# Fitting a minibinder to a phosphopantetheinyl transferase

A tryptophan stands out at this binding site, its broad ring lying near two glutamates and a stretch of exposed backbone. It belongs to the target, a 4'-phosphopantetheinyl transferase domain-containing protein from Actinomycetes, paired here with an 83-residue minibinder. All structures and binding outcomes are computed predictions, with no experiment behind them.

The target sequence: MEPTAVDVRWHLGRTADEALADHARTVAGPDPSAAVAVGRLCPQCGSAAHGRPWVEVRDGYAARRLEVSLARSGPHVVTAVAGHPVGVDVEGVAAVEGGWDPALVLAPGERADSPLERARAWTRKEAVLKARGTGLATPMSTLVLAEVDWEDLPAPDGYVAALSTGAVATRISPAGRAAPSAAATRRTARPGPRR

The starting binder: MKEYTKAEAKQLAAKIYLSLMPEMASKGNDEEQYKKDAKLVIKLLKKNGIESEYLERTNEAPETEEEKEELMKLIKEFLSKFQ

Modelled complex:
């Protein structure tokens, strides 16, 4: 059975595709017979030059697909790798505020009264939709955050980030309580602390 | 012309996408604002390298159902570039 945890990494100064490829290689491990292939596929036009990222790992004679997600905002790239559907998003608080339309984003009964709350609402819903593979074909205003799985991730100052499996919530608190922090940082591929 | 951030462009494109969905079209949108926003989205698509025979023919808000469906498809392609 594939690990159920999500491996999340933050990157600077990298393109998103380079970051995802490196992240996938670290998850694939040191086995010299394991090969990692990464790419894109646009579900609308079929291009490999953009669109939804994918990762395959060949382990001996078998190939398997890892579930992945990536997001970028400003200089920041975040990538997620898991054995199950996953979505991740990062957004600048000011950038979300500049385009904010509550009718686009909020379901009945939801509120977002500050720039931070607005950025979190957008980012959480983006992560859910990415995990489900539907993107904005599903209106965000029909998605009720209290009913779906998501967690906030630690993010750089001025940014917010979120992670989701896309699943229906089984125990999520509406107070924004993060899911186990181990899902966000427990398994870093980086060697010990070097600060 | 305003330079759009990634989040602003996504939000504007999503707004127009929702306006084009049959089940959402009856929400009482301002027709003049819709036309202005649709033209802006069409410009954004062209500026961001989305290519189509439809976009080569028009800078105007879609009027027929075929045009609306095509614009919806192109918006989804545009949004996929922000992964």
């Amino acid at each position: 059975m594939e690990p159920t945890a999500v491996d999340v990494r933050w990157h600077l100064g990298r393109t998103a595709d380079e970051a995802l490829a490196d992240h996938a290689r670290t998850v694939a491990g040191p086995d010299p017979s394991a090969a990692v292939a990464v790419g894109r596929l646009c579900p609308q036009c079929g291009s490999a030059a953009h669109g939804r990222p994918w990762v395959e790992v060949r382990d001996g004679y078998a190939a398997r697909r890892l579930e992945v997600s990536l997001a970028r905002s400003g200089p920041h790239v975040v990538t997620a790798v898991a054995g199950h559907p996953v979505g991740v998003d990062v957004e600048g608080v000011a950038a979300v505020e500049g385009g904010w339309d509550p009718a686009l984003v909020l379901a009945p009964g939801e509120r977002a009264d500050s720039p931070l709350e607005r950025a979190r609402a957008w980012t959480r819903k983006e992560a859910v939709l990415k995990a489900r593979g539907t993107g904005l074909a599903t209106p965000m205003s029909t998605l009720v955050l209290a009913e779906v799985d998501w967690e906030d991730l630690p993010a750089p100052d001025g940014y917010v980030a979120a992670l989701s499996t896309g699943a229906v919530a089984t125990r999520i608190s509406p107070a924004g309580r993060a899911a186990p922090s181990a899902a966000a940082t427990r398994r870093t591929a980086r060697p010990g602390p070097r600060r | 012309m305003k330079e759009y951030t990634k989040a602003e462009a996504k939000q504007l494109a999503a707004k127009i996408y929702l306006s084009l969905m049959p089940e959402m079209a009856s929400k009482g949108n301002d027709e003049e604002q819709y036309k202005k926003d649709a033209k802006l989205v069409i410009k954004l698509l062209k500026k961001n390298g989305i290519e189509s025979e439809y976009l080569e023919r028009t800078n105007e808000a879609p009027e027929t159902e075929e045009e609306k469906e095509e614009l919806m498809k192109l918006i989804k392609e545009f949004l996929s570039k922000f992964q």

In the binder's helix 1, K10 and Q11 both lean on that tryptophan, the target's W122. Helix 4 and the binder's tail meet a second patch, around the target's Q44, H50 and P53. Each variant makes one or two substitutions in the running best, which at first is the starting binder.

## Helix 1 and the tail

Does Q to R at position 11 make a stronger binder, a weaker one, or no difference? The prediction is a weaker one. Q11 hydrogen-bonds to the backbone of the target's V96 and W100 while resting against G99 and W122. With arginine, the binder has no reliable placement, perhaps because the longer, charged side chain cannot reproduce those bonds.

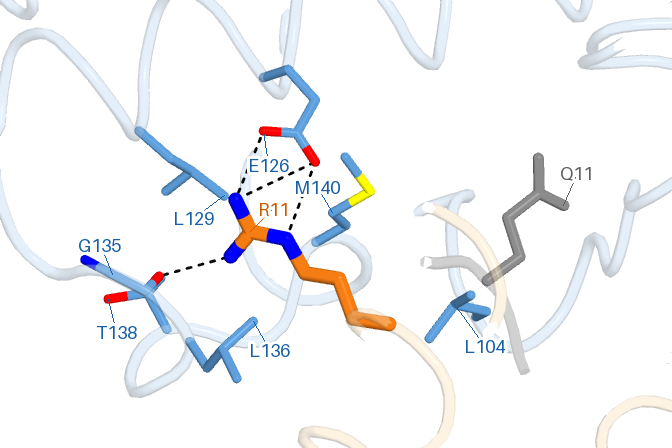
Q to R at position 11 is shown near the target's L104, E126 and L136, with the old side chain gray, the new one orange and target residues blue. Dashes in these pictures mark polar contacts in a single prediction; the text goes by what most predictions agree on, which may be fewer bonds.

Suppose E to R at position 8 and Q to V at position 83 are both present: is this a poorer binder? Yes, it is predicted to be poorer. E8 in helix 1 lies against the target's G98, and Q83 in the tail against the target's P53. The variant's docking is uncertain, and either substitution could be responsible.

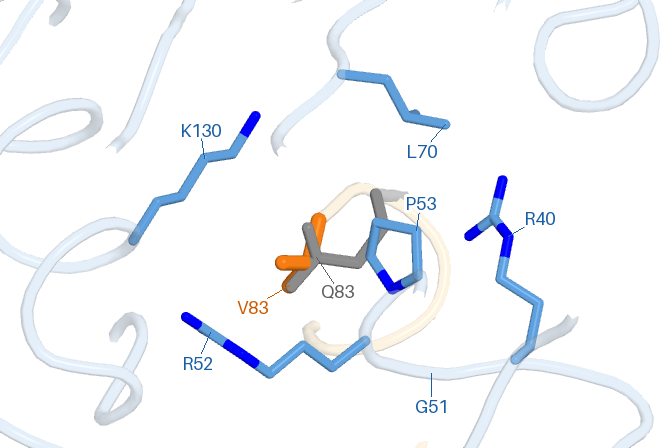
Q to V at position 83 appears with the target's G51, R52 and P53.

Is the variant with E to D at position 8 a poorer binder than the running best? Yes, its computed binding is weaker. Aspartate keeps the charge but is one carbon shorter, and no dependable complex emerges. Negative charge alone is apparently not enough beside the target's G98.

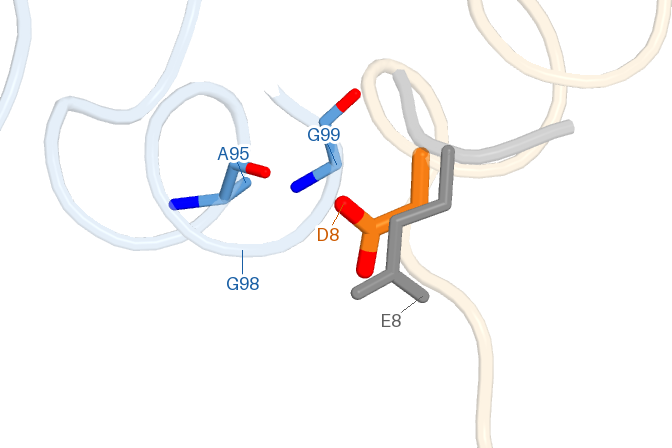
E to D at position 8 appears with the target's A95, G98 and G99.

## Along the face of helix 1

Where does K to Q at position 15, with L to D at position 18, stand against the running best? Behind it in predicted binding. K15 only grazes the target's D101 and L104, while L18 sits against the target's L104 and P139. Aspartate seems ill suited to that nonpolar patch, but the variant's placement is unclear and the two effects cannot be separated here.

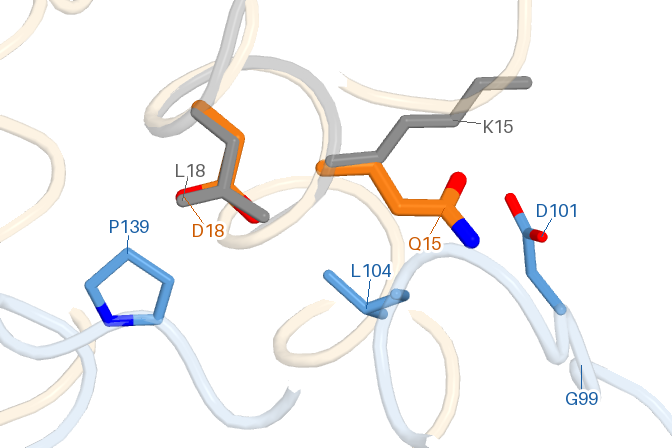
L to D at position 18 and K to Q at position 15 are overlaid on the earlier pose, near the target's D101, L104 and P139.

Which bin fits L to I at position 18: stronger, weaker or unchanged? Unchanged, as modelled. Isoleucine keeps the contact with the target's P139 and gives up L104, suggesting some freedom in the shape of a nonpolar residue here. The running best keeps leucine.

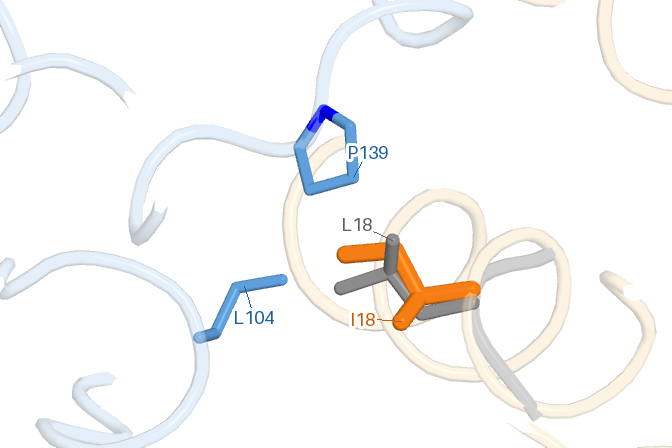
L to I at position 18 appears with the target's L104 and P139.

Would E to H at position 8 plus K to F at position 10 make a poorer binder? Yes, weaker binding is expected. K10 forms salt bridges with the target's E91 and E126, which phenylalanine cannot do, and the variant finds no convincing fit. Losing those bridges is a plausible cause, though replacing E8 may also contribute.

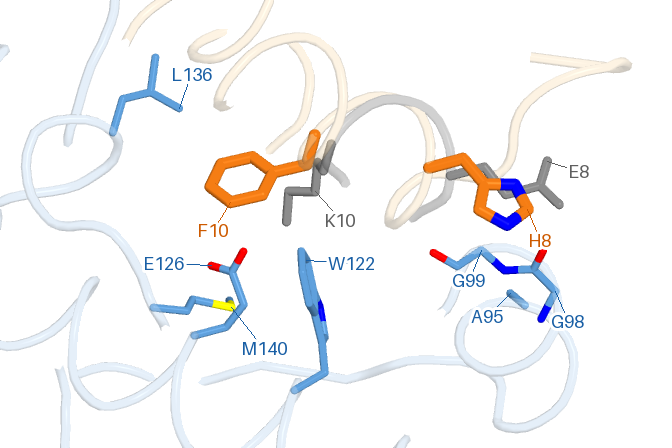
K to F at position 10 and E to H at position 8 appear with the target's G98, W122 and E126.

Is a variant with Q to I at position 11 and L to G at position 18 poorer than the running best? Yes, it is predicted to bind less well. Isoleucine cannot make glutamine's side-chain hydrogen bonds, and glycine has no side chain to offer the target's L104 and P139. Either loss might explain why the complex is poorly defined.

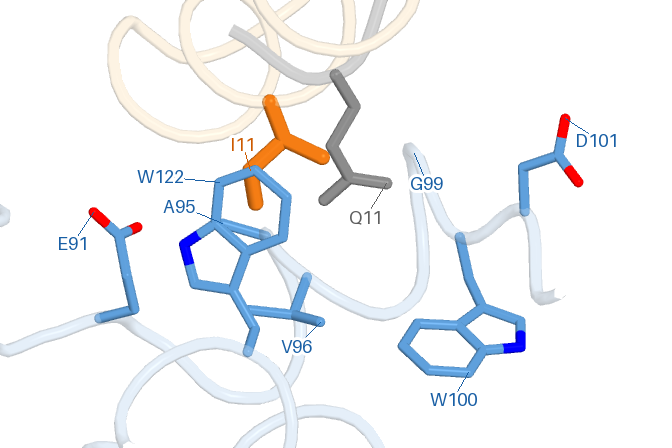
Q to I at position 11 appears with the target's V96, W100 and W122.

Where does K to Q at position 15 stand on its own? Far behind the running best in computed binding, with no trustworthy docked structure. The lysine's faint contacts do not explain so large a drop, although attraction to the target's negative D101 may matter. The earlier pairing with aspartate at position 18 loses less, so it cannot show that the aspartate is harmful.

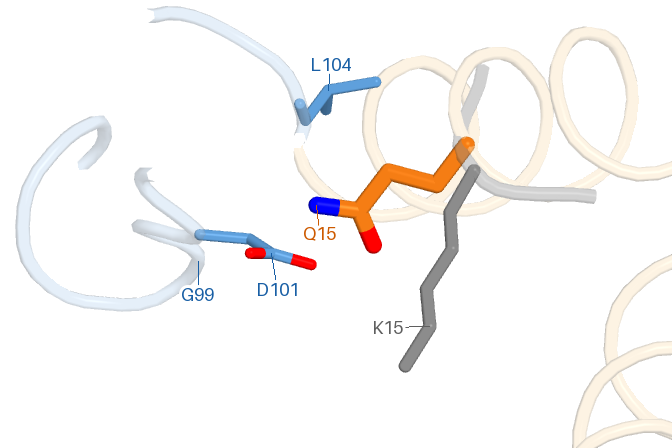
K to Q at position 15 is overlaid on the earlier pose, near the target's G99, D101 and L104.

Is binding stronger, weaker or unchanged with E to P at position 8 and K to A at position 15? Much weaker, by prediction. Proline may distort helix 1 where it meets the target's G98, and alanine removes the positive charge near the target's D101. The new contacts are uncertain, as is each substitution's share of the loss.

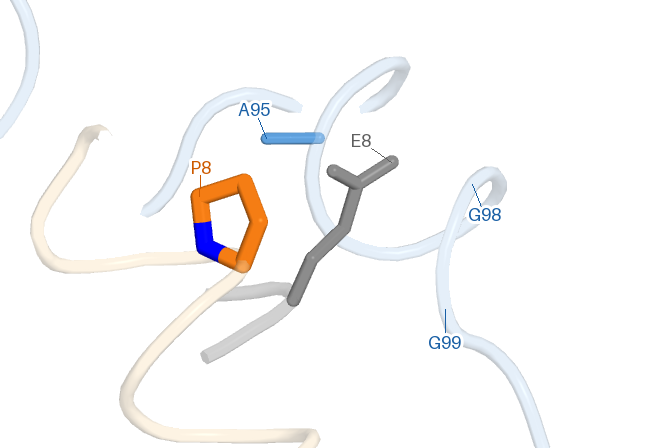
E to P at position 8 is overlaid on the earlier pose, near the target's A95, G98 and G99.

## Helices 1 and 4 and the C-terminus

Suppose the binder carries L to F at position 18 and K to H at position 73: does it become poorer? No, it is predicted to be about as good as before. Phenylalanine keeps leucine's contacts with the target's L104 and P139 and adds L136, to no evident benefit. Position 73, in helix 4, has no consistent contact with the target in either form. Neither substitution is kept.

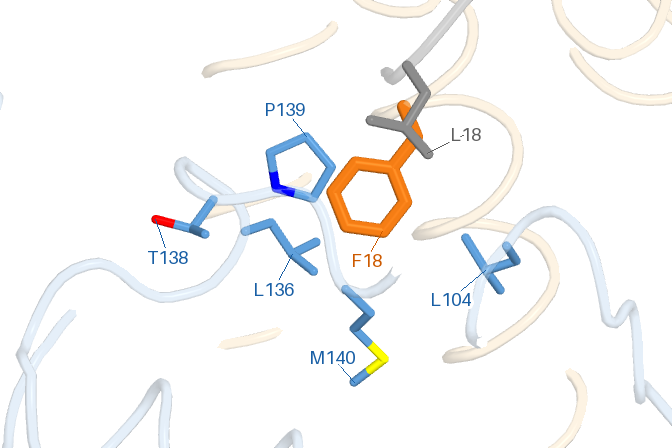
L to F at position 18 appears with the target's L104, L136 and P139.

Is the variant with Q to W at position 83 a poorer binder than the running best? No, it is modelled as a better one. Glutamine rests only on the target's P53, whereas tryptophan also reaches G51, R52, K130 and the loop from G133 to T134 and G135. The binder's S80 gains a backbone-to-backbone hydrogen bond with the target's G51 as well. The large ring probably anchors the tail between these segments, and this variant becomes the running best.

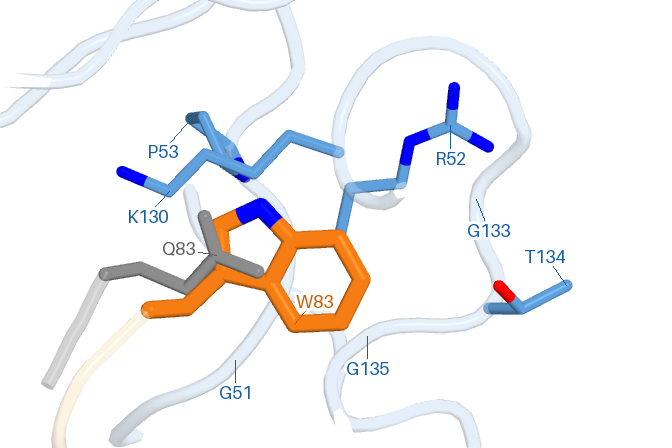
Q to W at position 83 appears with the target's R52, P53, K130 and T134.

Where does E to Y at position 8, with L to V at position 79, stand against this new running best? Behind it in predicted binding. Tyrosine meets the target's G99 instead of G98, while valine in helix 4 still touches the target's L136. The binder's K15 gains contact with the target's L104, but Q11 and A14 lose it, and the binder's M21 leaves the target's P139. This suggests a shift of helix 1, which either substitution might cause.

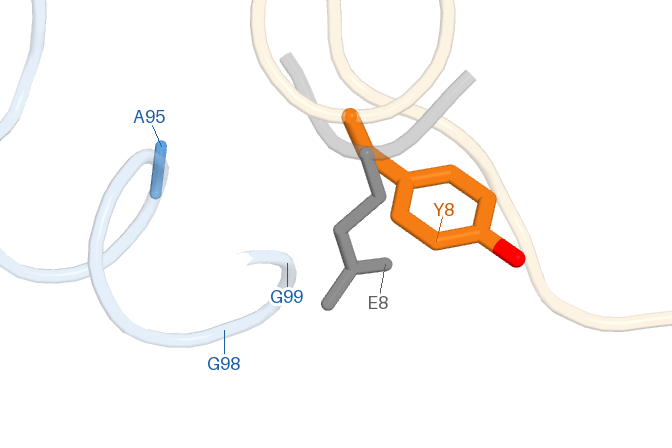
E to Y at position 8 appears with the target's A95, G98 and G99.

Do Q to N at position 11 and K to Q at position 76 give a stronger, weaker or equivalent binder? A weaker one, as computed. The shorter asparagine bonds to the backbone of the target's G99 in place of V96 and W100. In helix 4, glutamine still touches the target's Q44 but loses lysine's hydrogen bond to it and the contact with A137.

Elsewhere, the binder's T5 gains contact with the target's A95. Two links present in the running best disappear: the salt bridge from K15 to the target's D101, and the backbone bond from S80 to the target's G51. The lost polar links probably matter, but neither substitution is isolated.

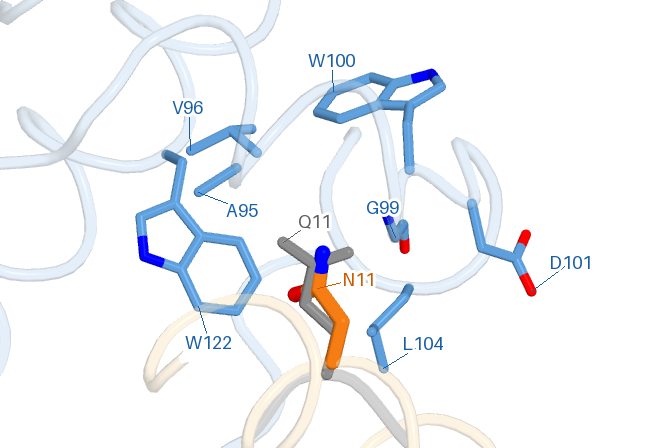
Q to N at position 11 appears with the target's V96, G99, W100 and W122.

Would K to R at position 6 and K to L at position 76 make a poorer binder? No, a far better one is predicted, and both substitutions join W83 in the running best. Arginine trades lysine's hydrogen bond to the backbone of the target's R72 for close packing against that residue, with the like charges still near each other. Leucine keeps contact with the target's Q44 and A137 but drops the hydrogen bond to Q44.

New hydrogen bonds join the binder's Q11 to the backbone of the target's G99, and the backbones of the binder's K81 and W83 to the target's R72 and R40, respectively. Leucine may be easier to bury than lysine or glutamine, but the credit belongs to the pair.

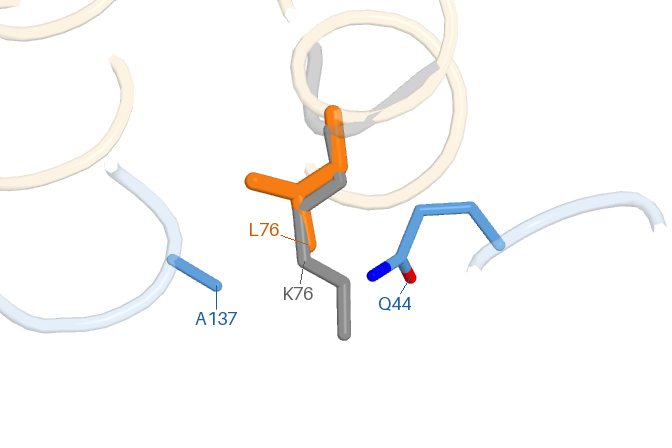
K to L at position 76 appears with the target's Q44 and A137.

Where does L to V at position 18, with S to Y at position 80, stand against the running best? Ahead in predicted binding, so both are carried forward. Valine, like isoleucine, keeps the target's P139 and releases L104. Tyrosine in helix 4 loses serine's hydrogen bond to the target's H50 but preserves the backbone bond to G51. It also settles against the target's C42, P43, G51 and T134, and hydrogen-bonds to the T134 backbone.

The binder's Q11 loses its bond to the target's G99, and its E77 leaves the target's C45. The ring's added contacts plausibly outweigh these losses, though neither substitution is tested alone.

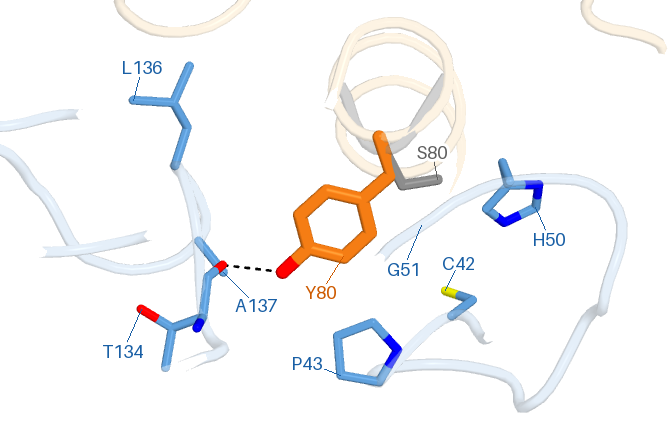
S to Y at position 80 appears with the target's C42, P43, G51 and T134.

## The interface as a whole

The overall best design differs from the start by R6, V18, L76, Y80 and W83. It is predicted to bind far better, with a confidently modelled interface.

Its sequence: MKEYTRAEAKQLAAKIYVSLMPEMASKGNDEEQYKKDAKLVIKLLKKNGIESEYLERTNEAPETEEEKEELMKLILEFLYKFW

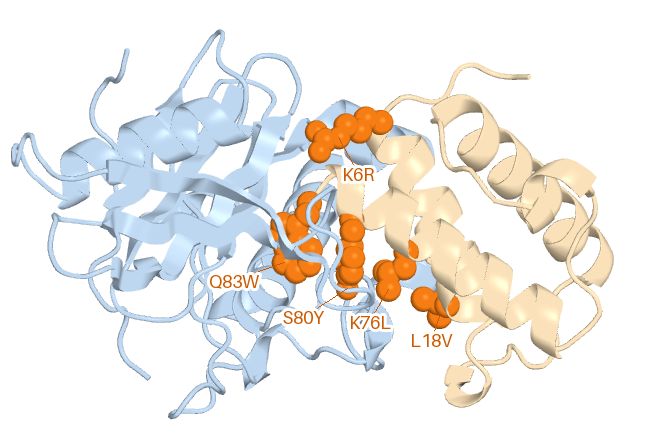
The final complex shows the target in pale blue and the binder in pale orange, with side chains that differ from the start as orange spheres.

On helix 1, the predictions favor keeping a set of polar side chains: Q11 for the backbone of the target's V96 and W100, K15 near the target's D101, and E8 beside the target's G98. K10 pairs with the target's E91 and E126 and looks worth keeping too, although it is never changed alone. Position 18 accepts several nonpolar shapes against the target's P139.

On helix 4 and the tail, they favor large aromatic rings, most clearly tryptophan at position 83 between the target's P53 and its G133 to G135 loop. Tyrosine at position 80 and leucine at position 76, like arginine at position 6, have support only from paired substitutions.

The clearest things to avoid are shortening E8 to aspartate, putting arginine at position 11 and removing the charge at position 15, where even a light contact appears to matter greatly to predicted binding.